# Fitting a nanobody to HypA

The target is HypA, a bacterial hydrogenase maturation factor: MHELSIVCSIVELAAEAAEGRSVRRVTIEIGALSGVEPQALAFCFPEVARGTSLENATLDIREVDAKARCDVCGTEFPTPDILSACPCGSRQFQRLRGEELNIKSIEVEEAA

The starting design is a nanobody: QVQLVETGGGLVQAGGSLRLSCATSGFTYRYAIRGWYRQAPGKERELVASIDSDGSTNYADSVKGRFTISRDNAKNTISLEMNSLKPDDTAVYYCNISYEYFPGVQNWGQGTQVTVSS

Backbone model:
Amino acid sequence: MHELSIVCSIVELAAEAAEGRSVRRVTIEIGALSGVEPQALAFCFPEVARGTSLENATLDIREVDAKARCDVCGTEFPTPDILSACPCGSRQFQRLRGEELNIKSIEVEEAA
Amino acid sequence: QVQLVETGGGLVQAGGSLRLSCATSGFTYRYAIRGWYRQAPGKERELVASIDSDGSTNYADSVKGRFTISRDNAKNTISLEMNSLKPDDTAVYYCNISYEYFPGVQNWGQGTQVTVSS
């Protein structure tokens, strides 16, 4: 449900940035803990892009693994879900990455 | 480039009214959240009112019942009707376009001064 709204926003933002040029590729980053399903975005994208400057664009989705640094021992460790803890047993840590939802880049066709 | 142009600011007596208008350049932002923010000297910029793509509105507690945000998609404008103005409403008012899931993507106007004298 929110994935459709996200795709609509991506298409609108990319079309604005392209300033009338056709878009070749849009690259987005999605963190493992973002709550956003990459396959749902990819499913929605072609229809939302239809009739826009993104009609022939590729949606490139880069998934970002979740990682944290322990406040107790300083170990950086993967956090594949919100219940993860440091190998030392601590649940006191700083989030390093995993919550991203970003437009990383927009590639446009050069105007003739 | 996206341009947002605010008009309607000025000097008004306490208890008076103003209507701010924000014109957007040529591009229709169907899925964006539209908003008005204000910044008084020495304070952080704060949300005053917003209206999302489905027409749902949100207001700061300090302006509820006195201010009304609206939009006109045919004219590409965002308006803020301000009634029962107080000296505390004195600030520069900024028009904004943003997106819920992309909070780092923001478009701002240059601002219009509203001054409410006692």

Every structure and binding verdict here comes from computation rather than measurement. Numbering runs sequentially along each chain, without an antibody scheme.

The nanobody sits against a helical stretch of the target, His2 to Glu16, and the strand residues Leu101, Asn102 and Ile103. Its CDR1 loop gathers around target Glu12 and Glu16, while framework Val2 also touches Glu16. Its CDR3 loop spans the helix and strand. Each round swaps nanobody residues in the baseline, the best design so far.

## Round 1: Tyr29Arg and Tyr31Ile

Problem: In CDR1, Tyr29 packs against target Glu12 and Glu16, hydrogen bonding to Glu16. Tyr31 contacts target Cys8 and makes a backbone hydrogen bond to Glu12. How would these swaps change predicted engagement?

Solution: They weaken it greatly, leaving no reliable pose. Arginine could pair with glutamate, but losing both rings may cost more.

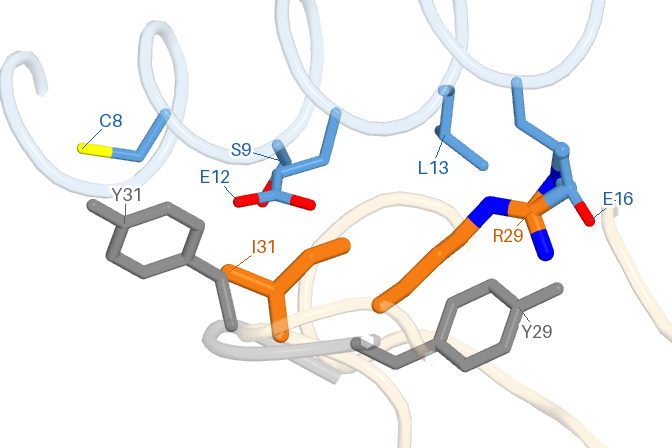
Tyr29Arg and Tyr31Ile near target Cys8, Glu12 and Glu16, with old side chains gray, new ones orange and target residues blue. Dashes in these pictures mark polar contacts in a single prediction; the text follows the consensus of the predictions, so the two can differ.

## Round 2: Tyr29Ser and Phe102Ala

Problem: Tyr29 lies against target Glu12 and Glu16. CDR3's Phe102 nestles among target Ile6, Ser9, Ile10, Leu13, Leu101, Asn102 and Ile103. True or false: this variant and the baseline are predicted to bind about equally?

Solution: False; the variant fares far worse and has no dependable placement. Alanine probably leaves the largely hydrophobic patch unfilled, though serine may contribute too.

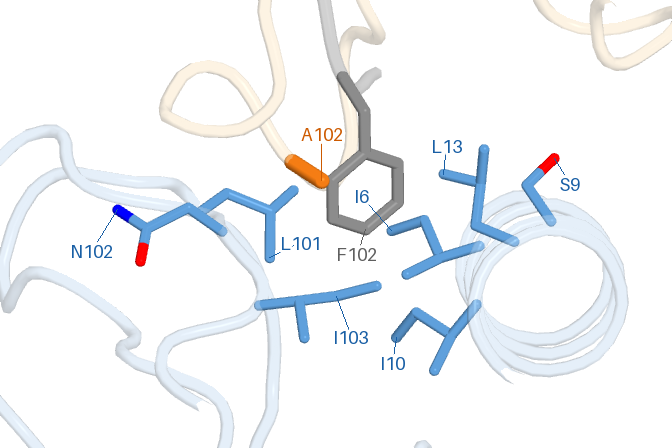
Phe102Ala beside target Ile6, Ile10, Leu13 and Ile103.

## Round 3: Arg30His and Tyr101Leu

Problem: CDR1's Arg30 makes a backbone hydrogen bond to target Glu12. CDR3's Tyr101 rests on target His2, Ile6 and Leu101. Would this variant be expected to outbind the baseline?

Solution: Probably not; it falls far short, and its position is uncertain. Backbone bonding needn't require arginine, which casts suspicion on leucine, but this pair cannot settle it.

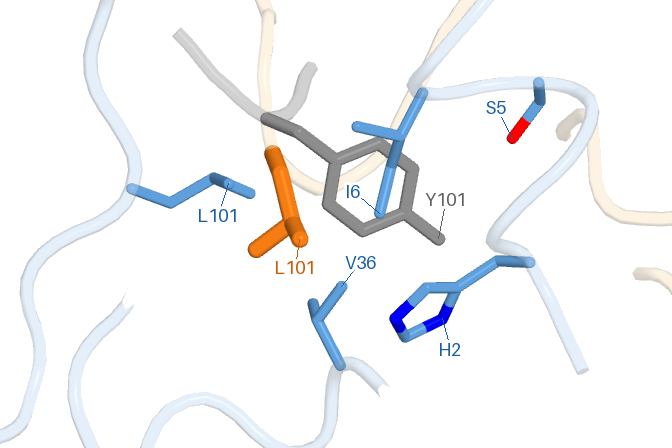
Tyr101Leu near target His2, Ile6 and Leu101.

## Round 4: Tyr101Asn

Problem: A small amide replaces the ring touching target His2, Ile6 and Leu101. Is the effect on predicted affinity enhancing, neutral or detrimental?

Solution: Detrimental, with no trustworthy pose. Asparagine is probably too short to cover the same surface.

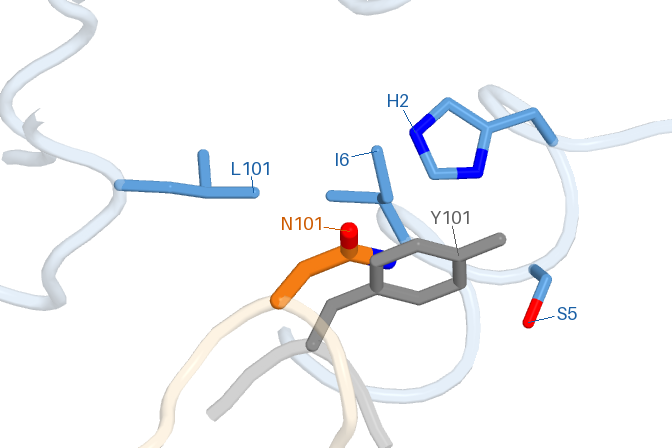
Tyr101Asn with target His2, Ser5, Ile6 and Leu101.

## Round 5: Arg30Ser and Glu100Pro

Problem: Arg30 has its backbone bond to target Glu12, while CDR3's Glu100 has no consistent partner. How would these swaps change modelled engagement?

Solution: They leave it about unchanged, and the baseline stays. Ser30 keeps the backbone bond, and Pro100 just grazes target Ser9. Neither original side chain appears essential.

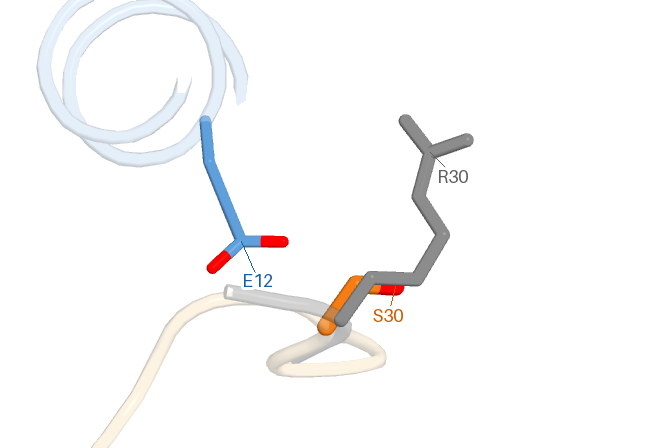
Arg30Ser beside target Glu12.

## Round 6: Tyr101Leu

Problem: Leucine alone now replaces the tyrosine against target His2, Ile6 and Leu101. True or false: predicted binding stays about equal?

Solution: False; it is far worse, and no convincing pose emerges. This swap suffices for a loss like round 3's, suggesting that hydrophobicity cannot substitute for tyrosine's shape.

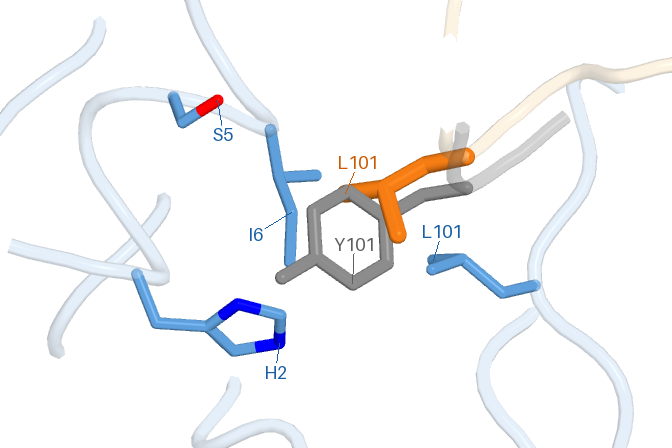
Tyr101Leu with target His2, Ser5, Ile6 and Leu101.

## Round 7: Tyr101His

Problem: A smaller, polar ring replaces the one contacting target His2, Ile6 and Leu101. If built, would this variant be expected to outbind the baseline?

Solution: Probably not; it falls short and cannot be placed reliably. Histidine may lack the necessary reach.

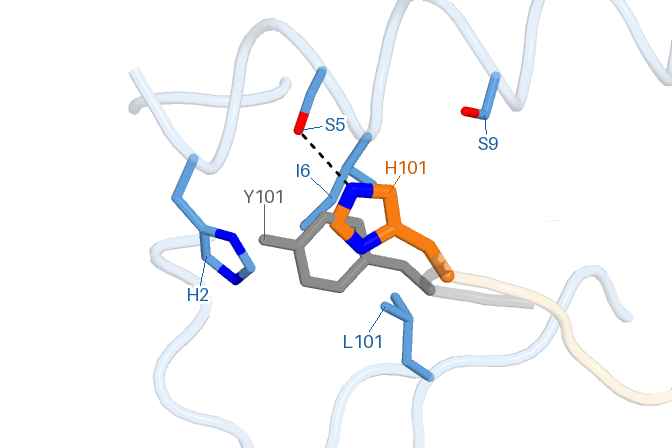
Tyr101His near target His2, Ile6 and Leu101.

## Round 8: Tyr101Phe

Problem: The side chain on target His2, Ile6 and Leu101 loses only its hydroxyl. Is that enhancing, neutral or detrimental for computed affinity?

Solution: Detrimental, and the pose is unresolved. The hydroxyl seems to matter, although Tyr101 shows no hydrogen bond to the target, so the contacts don't explain why.

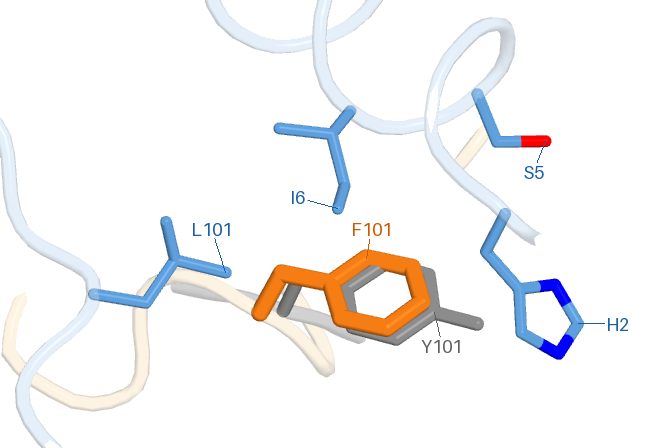
Tyr101Phe beside target His2, Ile6 and Leu101.

## Round 9: Tyr29Lys and Tyr101Pro

Problem: Tyr29 contacts target Glu12 and Glu16; Tyr101 contacts target His2, Ile6 and Leu101. What happens to predicted engagement?

Solution: It weakens sharply, with no credible placement. Proline removes a ring and constrains CDR3's backbone, which could mask any attraction between lysine and the glutamates.

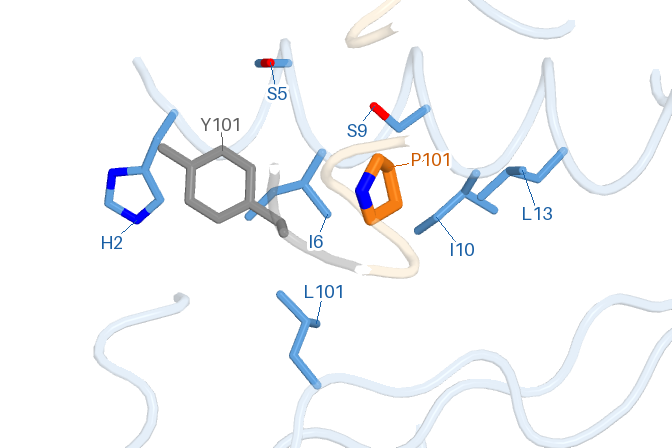
Tyr101Pro, overlaid on the earlier design's pose, near target His2, Ile6 and Leu101.

## Round 10: Phe102Arg

Problem: Phe102 sits between the target's helix and strand, touching Ile6, Ile10, Leu13 and Ile103, among others. True or false: the variant should bind about as well as the baseline in the model?

Solution: False; it does far worse and lacks a reliable pose. Burying a charge among these hydrophobic side chains is probably costly.

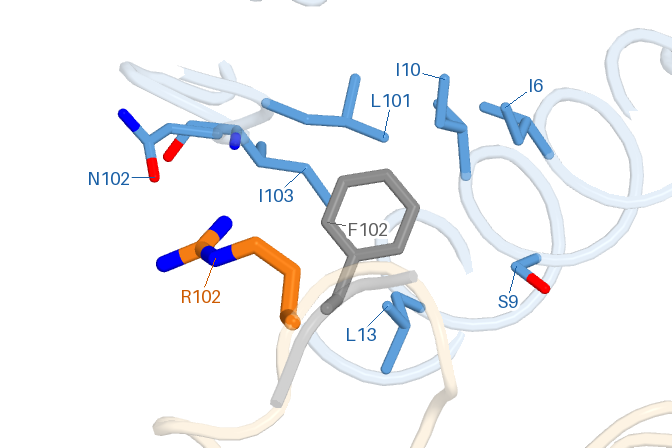
Phe102Arg, overlaid on the earlier design's pose, among target Ile6, Ile10, Leu13 and Ile103.

## Round 11: Tyr29Phe and Ala32Gly

Problem: Tyr29 packs against target Glu12 and Glu16 and hydrogen bonds to the latter. CDR1's Ala32 only brushes Glu12. Would this variant be expected to outbind the baseline?

Solution: Most likely, yes, and it becomes the baseline. Phe29 keeps the packing without the hydrogen bond, and Gly32 still brushes Glu12. The bond appears dispensable, but the contacts don't explain the gain, which could come from either swap or both.

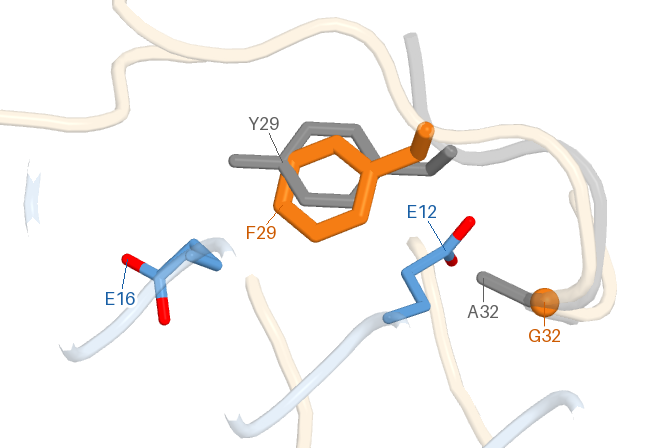
Tyr29Phe and Ala32Gly beside target Glu12 and Glu16.

## Round 12: Thr28His and Phe102Gln

Problem: CDR1's Thr28 lightly touches target Glu12, while Phe102 occupies the patch between helix and strand. Are these swaps enhancing, neutral or detrimental for predicted affinity?

Solution: Strongly detrimental, with no dependable pose. Polar glutamine probably suits that patch poorly, though histidine's share is unknown.

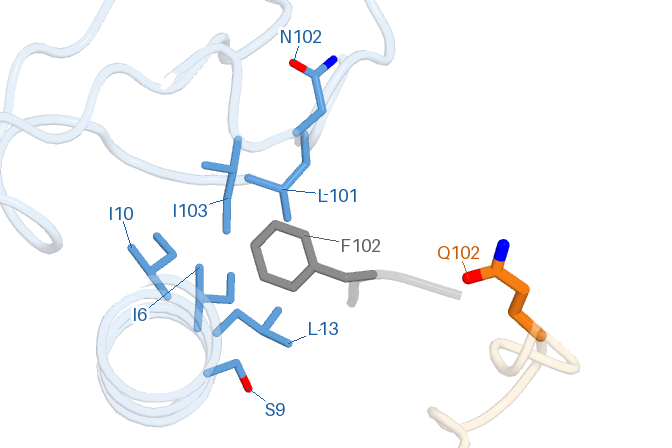
Phe102Gln, overlaid on the earlier design's pose, near target Ile6, Ile10, Leu13 and Ile103.

## Round 13: Val105Tyr

Problem: CDR3's Val105 packs against target Leu13. How would tyrosine change modelled engagement?

Solution: It strengthens engagement, and the swap joins the baseline. Tyr105 keeps the Leu13 contact and adds a hydrogen bond to the backbone of target Ile103. Its longer reach likely lets it hold helix and strand together.

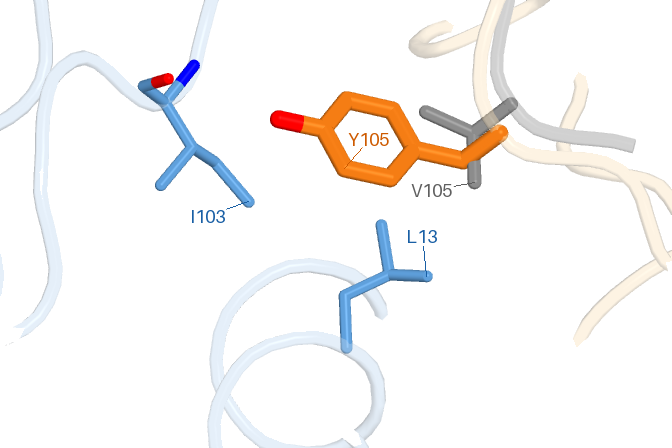
Val105Tyr with target Leu13 and Ile103.

## Round 14: Phe27Gly and Tyr99Phe

Problem: CDR1's Phe27 now covers target Glu12, Ala15 and Glu16. CDR3's Tyr99 contacts target Ser9, Glu12 and Leu13, hydrogen bonding to Glu12. True or false: predicted binding stays about equal?

Solution: False; it is far worse. Gly27 makes no lasting contact, and Phe99 keeps Ser9 and Leu13 but loses Glu12. Lost packing, the missing hydrogen bond, or both could be responsible.

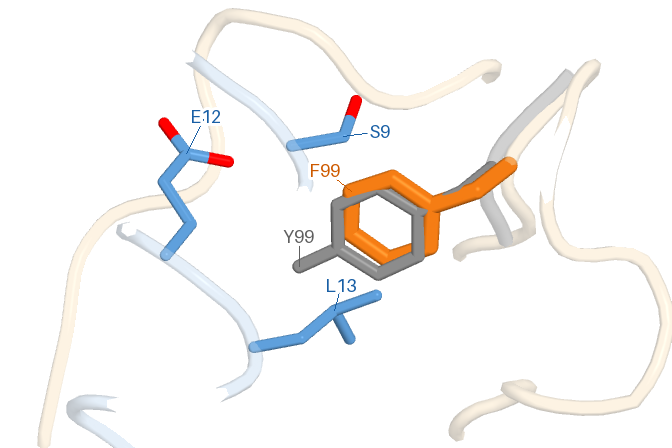
Tyr99Phe beside target Ser9, Glu12 and Leu13.

## Round 15: Tyr101Thr and Tyr105Asp

Problem: Tyr101 rests on target His2, Ile6 and Leu101. Tyr105 touches target Leu13 and bonds to Ile103's backbone. Would this variant be expected to outbind the baseline?

Solution: Probably not; it falls far short, with its placement in doubt. Both replacements likely lack reach, and aspartate brings charge toward a hydrophobic surface.

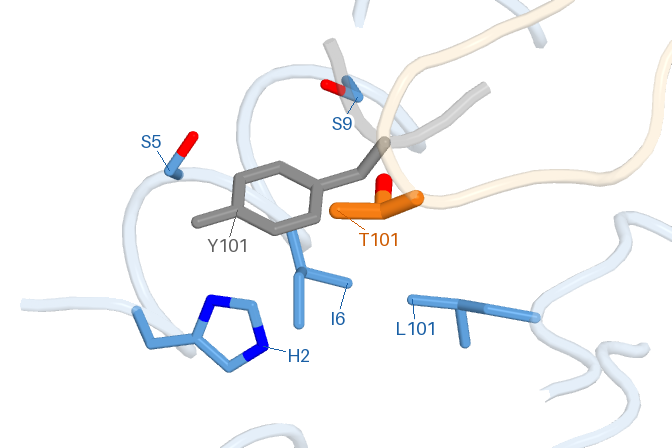
Tyr101Thr near target His2, Ile6 and Leu101.

## Round 16: Tyr101His and Phe102Tyr

Problem: Tyr101 contacts target His2, Ile6 and Leu101, while Phe102 fills the adjoining patch. Are these swaps enhancing, neutral or detrimental for computed affinity?

Solution: Strongly detrimental, without a trustworthy pose. Histidine already hurt alone on the earlier baseline. The added hydroxyl at 102 may also fit poorly, but it is never tested separately.

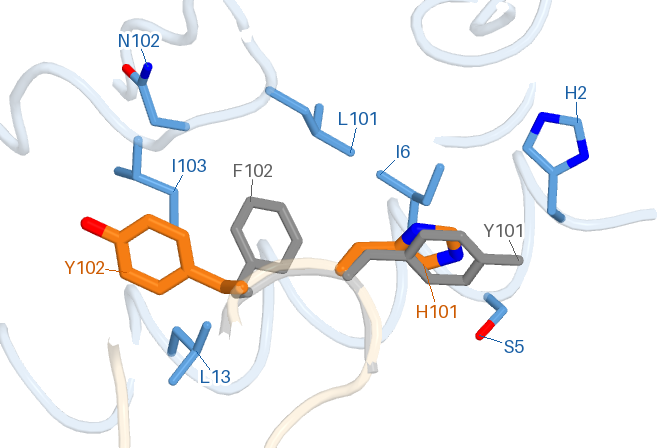
Tyr101His and Phe102Tyr, overlaid on the earlier design's pose, near target His2, Ile6, Leu13 and Ile103.

## Round 17: Tyr31Phe and Tyr99Ala

Problem: Tyr31 touches target Cys8 and Glu12, with a backbone bond to the latter. Tyr99 packs on target Ser9, Glu12 and Leu13 and also bonds to Glu12. How would predicted engagement change?

Solution: It weakens greatly, and no reliable pose remains. Alanine sacrifices both ring and hydroxyl, making it the likelier cause, though neither swap is isolated.

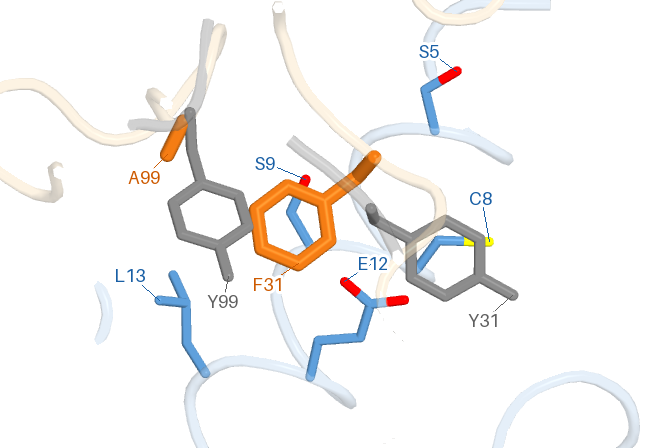
Tyr31Phe and Tyr99Ala near target Cys8, Ser9, Glu12 and Leu13.

## What HypA wants from a binder

The best design carries Tyr29Phe, Ala32Gly and Val105Tyr: QVQLVETGGGLVQAGGSLRLSCATSGFTFRYGIRGWYRQAPGKERELVASIDSDGSTNYADSVKGRFTISRDNAKNTISLEMNSLKPDDTAVYYCNISYEYFPGYQNWGQGTQVTVSS

It is predicted to bind far better than the start, with moderate confidence in the interface.

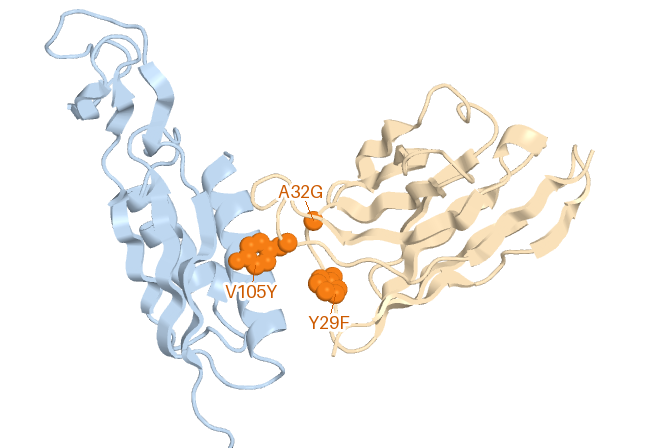
The final complex, with the target pale blue, the nanobody pale orange and changed side chains as orange spheres.

The predictions favor an aromatic CDR3. Phe102 fills the hydrophobic patch between the target's helix and strand, Tyr101 covers target His2, Ile6 and Leu101, and Tyr105 links target Leu13 to the backbone of Ile103. Around target Glu12 and Glu16, they favor the rings of Phe27, Phe29, Tyr31 and Tyr99, along with Tyr99's hydrogen bond, although that evidence comes from paired swaps. Binder positions 30 and 100 appear more tolerant, and the best design has glycine at 32.

The predictions argue against replacing Tyr101, even with phenylalanine, against charged or polar side chains at 102, and against trading interface rings for small residues.